Designing a minibinder for SsrA-binding protein

A phenylalanine on one of the target's strands offers a large aromatic surface in a site rich in lysine and arginine. The target is SsrA-binding protein from the Microgenomates group, and the binder is a 71-residue miniprotein.

Target sequence: MQTLIENRRARAEYTIVETFEAGIVLSGPEVKMLRLKRGGLVGAHVRVMQDEAVLLNAQIPAYPYARQEEYDPKRTRKLLLHKHEILKLKQSQETKGSATIPLSIGISHGFMKVKVAIARGKKQYERREELKKRDLAREVERVTKKRMK

Starting binder sequence: MSEDDYPSNTVPFYFPGEDFPYEIPAGPDVSESAREAARQVLRAAGKTEEQIDAAMAAAREKYRRYVEENQ

Folding the sequences together gives this model.
């Protein structure tokens, strides 16, 4: 998939359990803005409502050279997934600690796709351990450089 | 043949004289609610019901041809 916009916060804050590629219903001006790599997925979510998936709180700015009366950059957008994928998302939606989030919007084989993830929040301990490992690695590198004379 | 082997349930459609496509639902799993969502997007863009009907039909045909060409 050629990525157009990415949810950079998601990969830092969540452990990805499973991913799906969804179609998305978009206007022409929205597609234009995405192709210009304009948009945001931070804070966006995917929900299944009445056996249909929707993308909530994703931002696609208005294209300035198209008339779009009363355009809402954060309008709810319909996602298209296979029936078995909808069932997995619905089941996950009922599971405590599980979130369904968009990871990216891009083009795959000429088709606009949203990469959707079932994810869990990273625990505070796991985050602290990663920071400790990074700090230790930097300290080791610093000490190693001083000993190499 | 698995549904996962085909493109997603939206396809790009260009109106005459426009250089940006609309992503229009097409395929066997597309619900009426998804089709209505697409019609509302096209209405908000100022398309007539005749233009909308033609676009939806063209998208369905484009999906069918893609499937046939990739079997």
């Amino acid at each position: 998939m050629q990525t157009l916009i990415e949810n950079r916060r998601a990969r830092a804050e969540y452990t990805i359990v499973e991913t799906f590629e969804a179609g998305i219903v978009l206007s022409g001006p929205e597609v234009k803005m995405l192709r210009l790599k304009r948009g945001g997925l931070v804070g966006a979510h995917v929900r299944v409502m009445q056996d249909e998936a929707v993308l909530l709180n994703a931002q696609i700015p208005a294209y300035p050279y198209a008339r779009q009366e009363e355009y809402d950059p954060k309008r709810t957008r319909k996602l298209l997934l296979h029936k078995h994928e909808i069932l997995k998302l619905k089941q996950s939606q009922e599971t405590k600690g599980s979130a369904t989030i968009p990871l990216s919007i891009g083009i795959s084989h000429g088709f606009m796709k949203v990469k959707v993830a079932i994810a869990r929040g990273k625990k505070q301990y796991e985050r602290r351990e990663e920071l400790k490992k990074r700090d230790l690695a930097r300290e080791v590198e610093r000490v190693t450089k001083k000993r190499m004379k | 043949m698995s549904e996962d082997d085909y493109p997603s349930n939206t396809v790009p459609f260009y109106f005459p004289g426009e250089d940006f496509p609309y992503e229009i639902p097409a395929g066997p799993d597309v619900s009426e609610s998804a089709r209505e969502a697409a019609r509302q997007v096209l209405r908000a863009a100022g398309k007539t019901e005749e233009q909308i009907d033609a676009a939806m039909a063209a998208a369905r045909e484009k999906y069918r041809r893609y499937v046939e060409e990739n079997q």

That phenylalanine is target Phe111, which initially meets binder Pro7, Val11, Pro12 and Tyr66. The binder's two strands lie against the target stretch from Gly23 to Gly28, and the loop between them reaches a target helix bearing Lys32 and Arg35. All structures here are predicted, and each effect comes from comparing computed interfaces, not from measurement.

1. The mutation S8I, in the binder's N-terminal loop, ranks better than the starting design. Serine rests against target Lys113, whereas isoleucine lies against target Leu80 and His82, and binder Asn9 picks up a hydrogen bond to target Lys113. A branched hydrocarbon plausibly suits the leucine surface better than a small hydroxyl does. This design becomes the current lead.

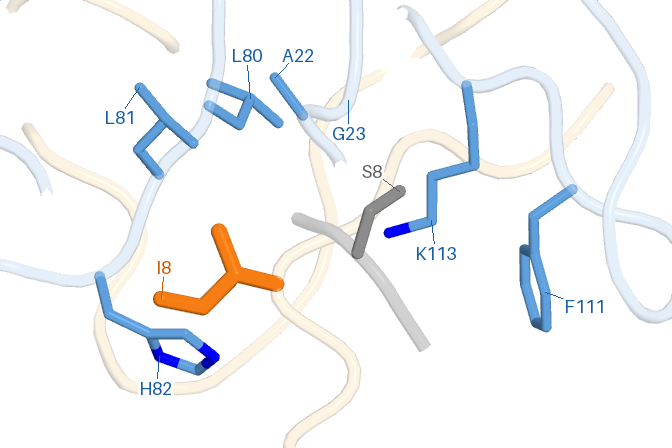
S8I is shown with the old side chain in gray, the new one in orange, and target residues including Leu80, His82 and Lys113 in blue. Only one of the repeated predictions is pictured each time, with dashes for its possible hydrogen bonds; some don't hold up in repeat predictions, and the text doesn't count them.

2. With V41L, in the binder's first helix, computed binding goes up. Valine reaches only target Ser27, while leucine also meets target Val25, Leu26 and Arg75. The extra carbon probably lets a nonpolar side chain fill space that valine leaves open. The mutation joins S8I in the current lead.

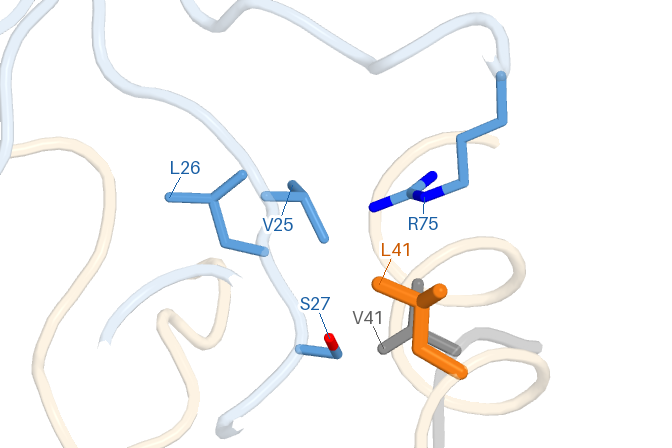
V41L is shown with target Val25, Leu26, Ser27 and Arg75.

3. I8Y underperforms the current lead in silico. In the lead's model, binder Ile8 now only grazes target Lys113. Tyrosine lies against target Leu80, Leu81 and His82 and makes a backbone hydrogen bond to Lys113. These added contacts do not explain the decline, a reminder that touching more of the target need not help. Isoleucine stays.

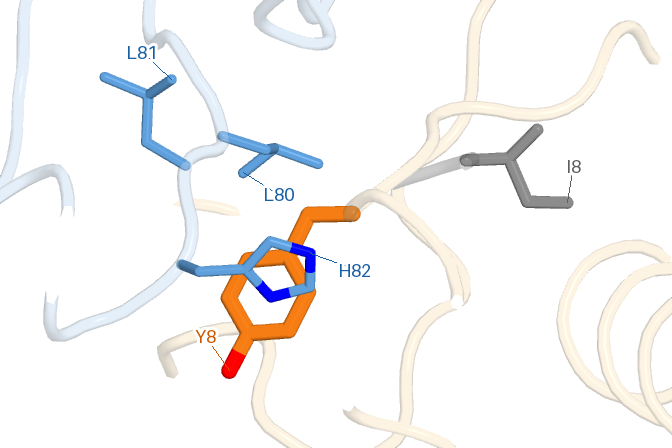
I8Y appears beside target Leu80, Leu81 and His82, with the old binder laid onto the new pose.

4. The pair N9V and A38L ranks worse. In the binder's loop, Val9 trades asparagine's faint contact with target Leu80 and Lys113 for Phe111, while Leu38 in the first helix settles on target Val25, which alanine hardly reaches. Amid other shifts, binder Pro25 leaves target Val25, and binder Glu23 loses its backbone hydrogen bond with target Leu26. The leucine may displace the second strand, but neither mutation is tested alone, and both are dropped.

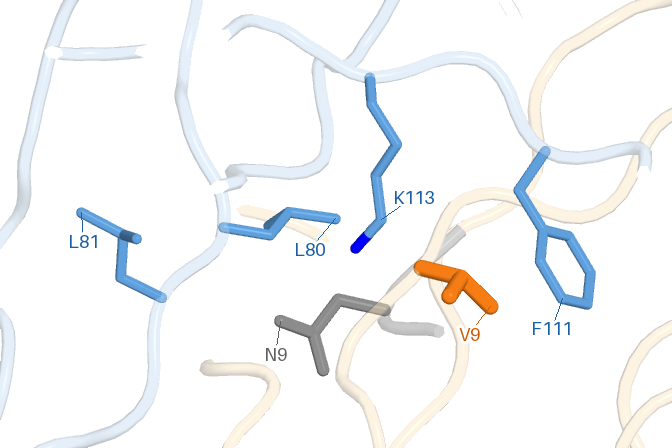
N9V is shown with target Leu80, Leu81, Phe111 and Lys113.

5. Together, V11M and Y22S are predicted to impair binding greatly. Methionine, on the binder's first strand, firms up a marginal contact with target Phe111. On the second strand, tyrosine covers target Ser27, Gly28 and Pro29, but serine merely brushes Gly28. Binder Tyr14 also loses its hydrogen bond to target Arg35. Removing the ring is a likely cause, though the pairing prevents a firm assignment.

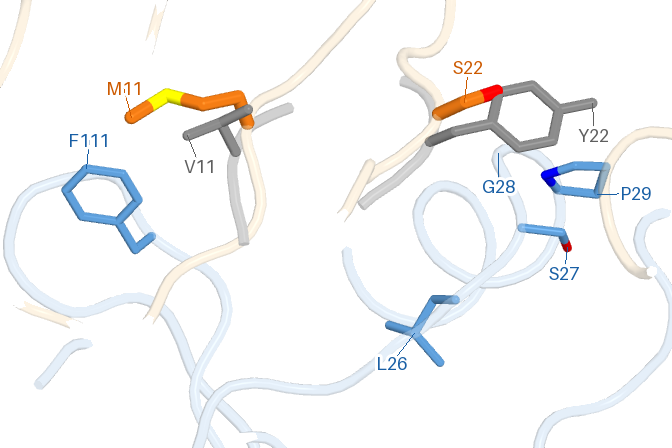
Y22S and V11M are shown with target Ser27, Gly28, Pro29 and Phe111.

6. Computed binding goes down sharply with E23D. Glutamate, on the binder's second strand, pairs backbone to backbone with target Leu26 and rests against Leu26 and Met112. The aspartate design cannot be placed reliably on the target, so its contacts are unknown. Aspartate holds its charge closer to the backbone and is a poor strand former, either of which could upset the pairing.

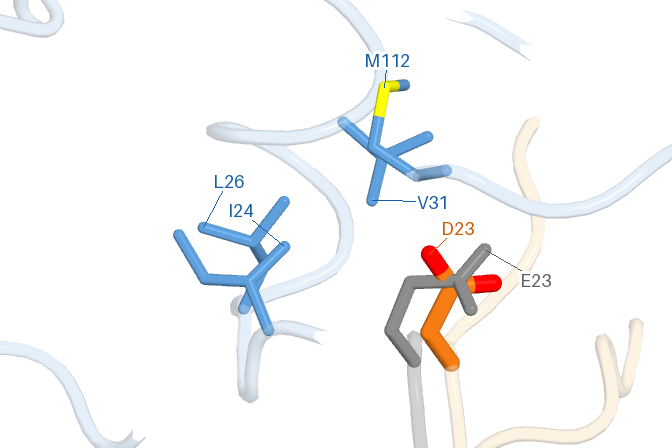
E23D is shown among target Ile24, Leu26, Val31 and Met112.

7. F20I, in the loop between the binder's strands, ranks far worse. Phenylalanine spans target Gly28, Pro29, Lys32 and Tyr63, and isoleucine retains only Gly28 and Lys32. The hydrogen bonds from binder Tyr14 to target Arg35 and from binder Glu23 to target Leu26 also vanish. A broad, flat ring seems to seat this whole segment in a way that a compact aliphatic group cannot.

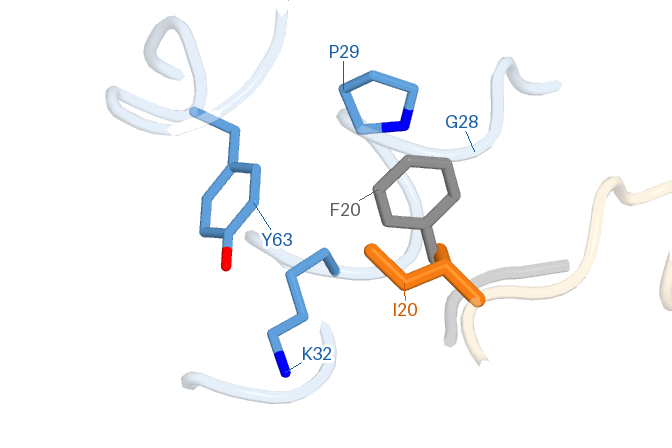
F20I is shown with target Gly28, Pro29, Lys32 and Tyr63.

8. The design combining N9L and E23M outperforms the current lead in silico by a wide margin. Binder Leu9 lies on target Phe111, whereas asparagine only skims target Leu80 and Lys113. Binder Met23 preserves glutamate's backbone pairing and its contacts with target Leu26 and Met112, and adds Val31. Binder Glu3 also reaches target Lys83. Both mutations put nonpolar side chains against nonpolar surfaces, so either could account for the gain. Both are carried forward.

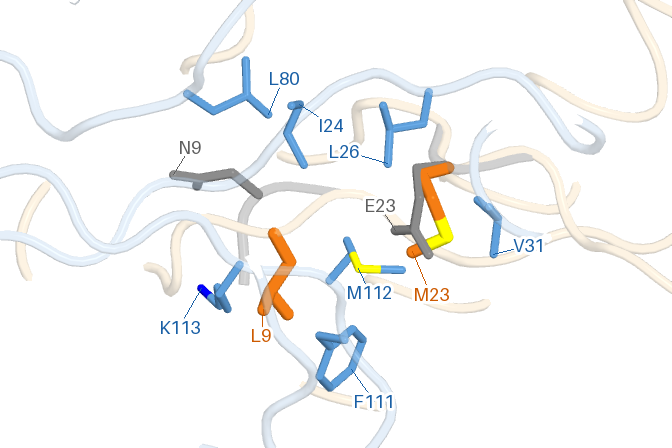
E23M and N9L are shown with target Leu26, Val31, Phe111 and Met112.

9. F20E sends computed binding steeply down. Glutamate forms a salt bridge with target Arg35 and touches Val31, but gives up the ring's contacts with target Pro29, Tyr63 and Ala66. Meanwhile, binder Tyr14 and Pro21 lose their hold on that arginine. Complementing the charge of this basic helix apparently cannot repay the loss of aromatic packing.

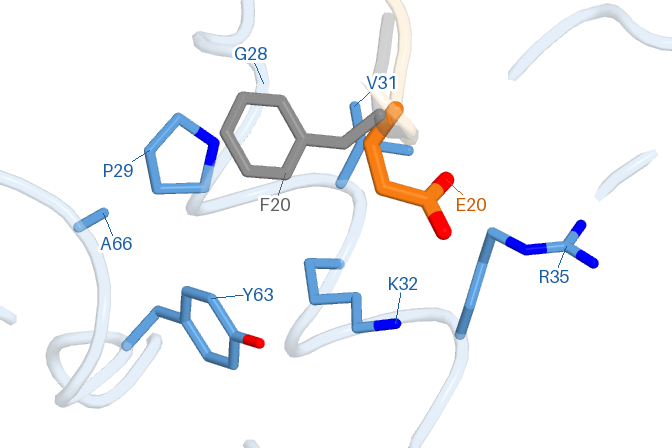
F20E is shown with target Pro29, Lys32, Arg35, Tyr63 and Ala66.

10. Y66L, in the binder's second helix, is predicted to impair binding severely. Both side chains contact target Phe111, so the local contacts leave the result unexplained. Elsewhere, binder Val11 and Met23 close in on that phenylalanine, while binder Glu3, Ile8 and Phe20 lose links to target Lys83, Lys113 and Ala66, respectively. The smaller residue may change how the binder sits.

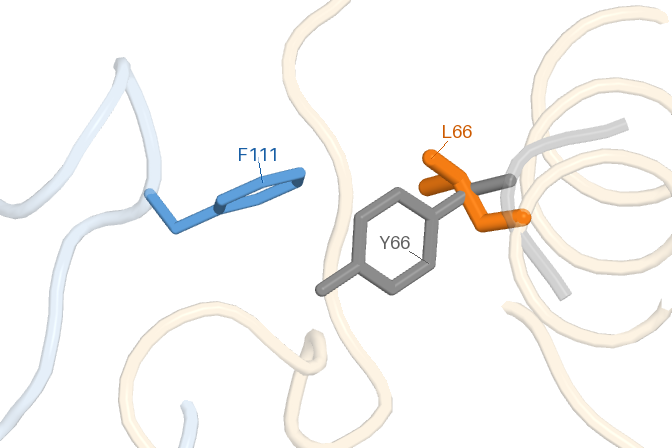
Y66L is shown next to target Phe111.

11. With D4L and M23A, computed binding is essentially unchanged. Near the binder's N-terminus, leucine forfeits aspartate's hydrogen bond to target His84 and finds no lasting partner. Binder Ala23 lets go of target Val31 and Met112 but still touches Leu26 and pairs with its backbone. Unless the mutations offset each other, that pairing seems to matter more than a long side chain. The current lead is retained.

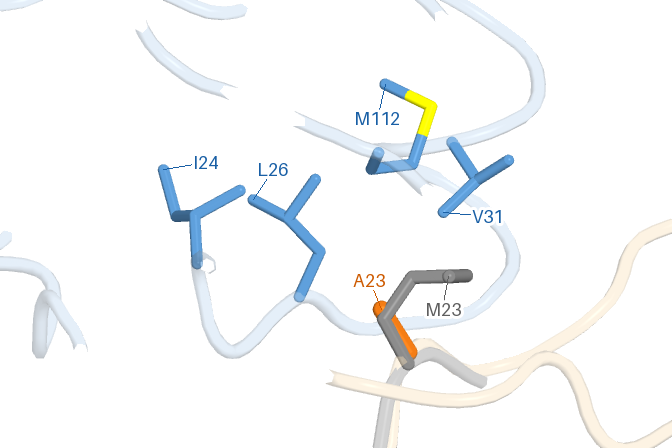
M23A is shown among target Ile24, Leu26, Val31 and Met112.

12. T10M with Y14W ranks far worse. On the binder's first strand, threonine hydrogen-bonds to the backbone of target Ile24. Methionine keeps the packing against target Ile24, Val25 and Leu80 but has no hydroxyl for that bond. In the following loop, tryptophan loses tyrosine's hydrogen bond to target Arg35 and makes no consistent contact. Each mutation removes a bonding hydroxyl, and their costs cannot be separated.

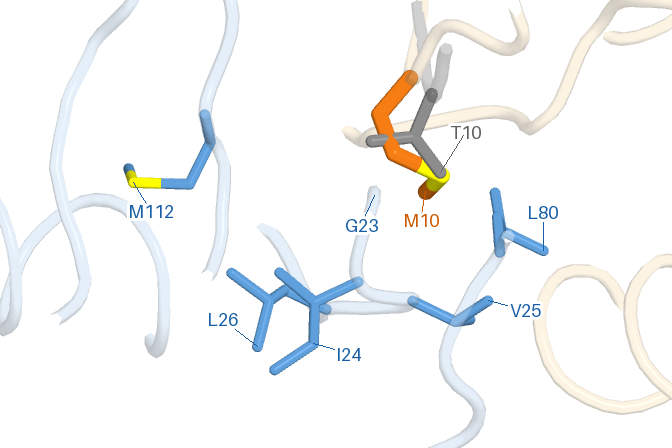
T10M is shown with target Gly23, Ile24, Val25 and Leu80.

13. D19P underperforms heavily in silico. Aspartate, in the loop between the binder's strands, forms a salt bridge with target Lys32, while proline has no stable contact. Binder Tyr14 and Pro21 also release target Arg35, and binder Phe20 leaves target Ala66. Besides deleting a charge, proline restricts the backbone and may reshape the loop.

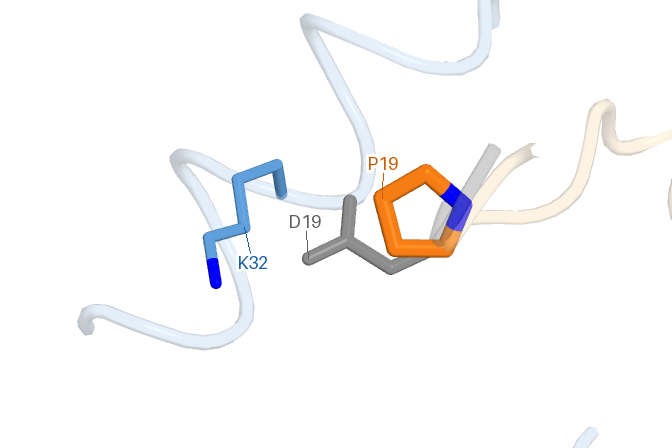
D19P is shown beside target Lys32.

14. M23D brings a large fall in computed binding. Aspartate touches target Val31 but loses Leu26, Met112 and the backbone pairing. Binder Thr10 also detaches from target Ile24, and new contacts from binder Asp29 to target His82 and Lys83 do not compensate. Since alanine preserves the pairing, small size alone is an unlikely cause. A charge held close to the backbone in a nonpolar patch fits the evidence better.

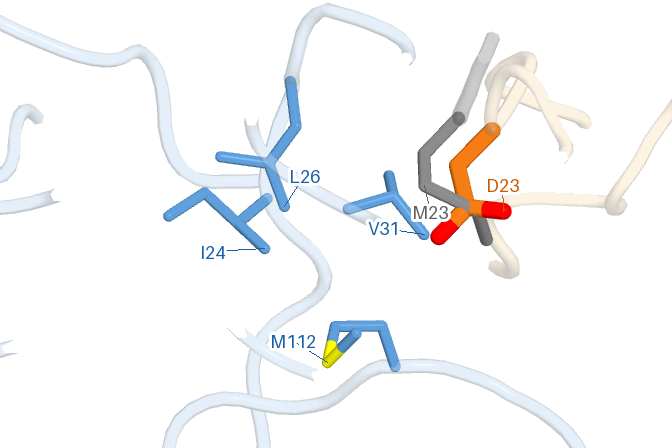
M23D is shown among target Ile24, Leu26, Val31 and Met112.

15. F20Y ranks about level with the current lead. Like phenylalanine, tyrosine covers target Gly28, Pro29, Lys32, Tyr63 and Ala66. Set beside the isoleucine and glutamate designs, this suggests that the ring supplies the useful surface and the hydroxyl adds little. The lead keeps phenylalanine.

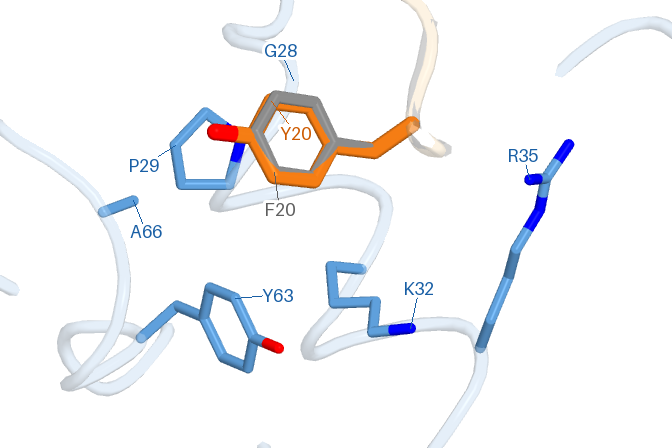
F20Y is shown with target Gly28, Pro29, Lys32, Tyr63 and Ala66.

16. I8F is predicted to impair binding substantially. In the current lead, isoleucine nestles against target Leu80, Leu81 and His82, and its backbone hydrogen-bonds to target Lys113. Phenylalanine manages only a glancing contact with that lysine, and the salt bridge from binder Asp19 to target Lys32 disappears. As tyrosine also ranks worse, this position seems poorly suited to bulky rings.

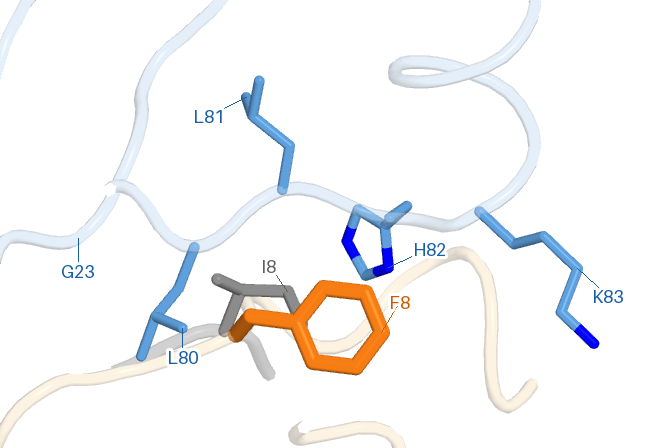
I8F is shown with target Leu80, Leu81, His82 and Lys83.

17. L41E ranks far worse than the current lead. Leucine fits against target Val25, Leu26, Ser27 and Arg75, whereas the glutamate design yields no trustworthy arrangement of the complex. The nearby arginine might seem to invite an acid, but stripping water from a carboxylate beside valine and leucine probably costs more than an ion pair could return. Leucine stays.

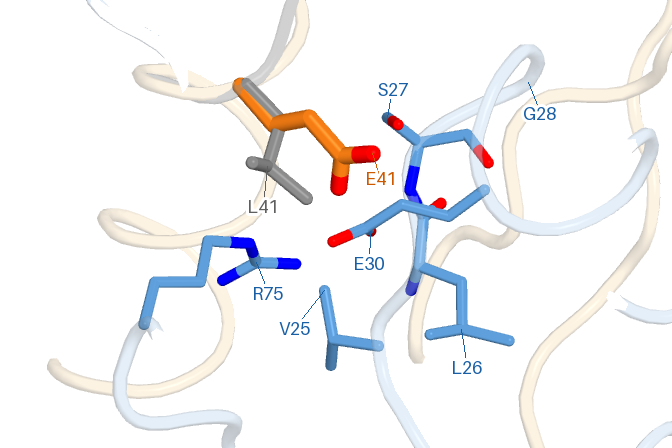
L41E, laid onto the earlier design's pose, is shown with target Val25, Leu26, Ser27 and Arg75.

The best design overall is design 8, which carries S8I, N9L, E23M and V41L. It ranks far better than the start, and its interface is predicted with confidence.

Final binder sequence: MSEDDYPILTVPFYFPGEDFPYMIPAGPDVSESAREAARQLLRAAGKTEEQIDAAMAAAREKYRRYVEENQ

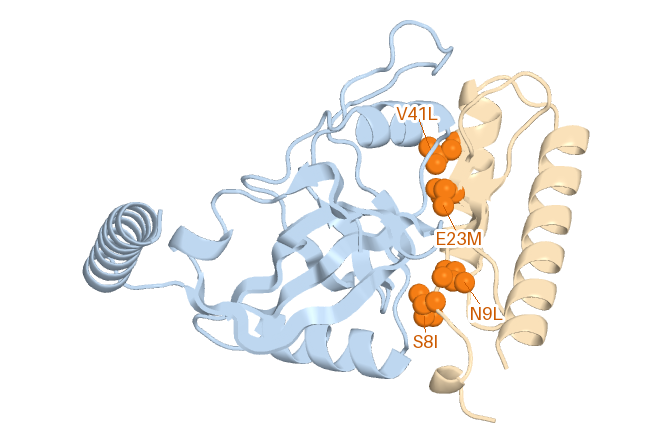
The final complex is shown with the target in pale blue, the binder in pale orange, and side chains that differ from the start as orange spheres.

The predictions favor a binder that hydrogen-bonds to the target's backbone at Ile24 and Leu26 and surrounds those bonds with nonpolar packing. Binder Thr10 and Met23 supply the bonds. Alanine appears tolerable at binder position 23, but aspartate is strongly disfavored. The preferred packing comes from isoleucine at binder position 8, near target Leu80, and leucine at binder position 41, near target Val25. Target Phe111 is covered by binder Pro12, Tyr66 and Leu9, although the benefit of Leu9 is seen only alongside Met23.

At the target helix, the predictions favor phenylalanine or tyrosine at binder position 20 and aspartate at position 19, facing target Lys32. Binder Tyr14 and Tyr22 also look worth keeping, on the weaker evidence of paired mutations. The changes to avoid are aromatic rings at binder position 8, proline at 19, glutamate at 20 or 41, and branched aliphatic side chains in place of the rings at 20 and 66.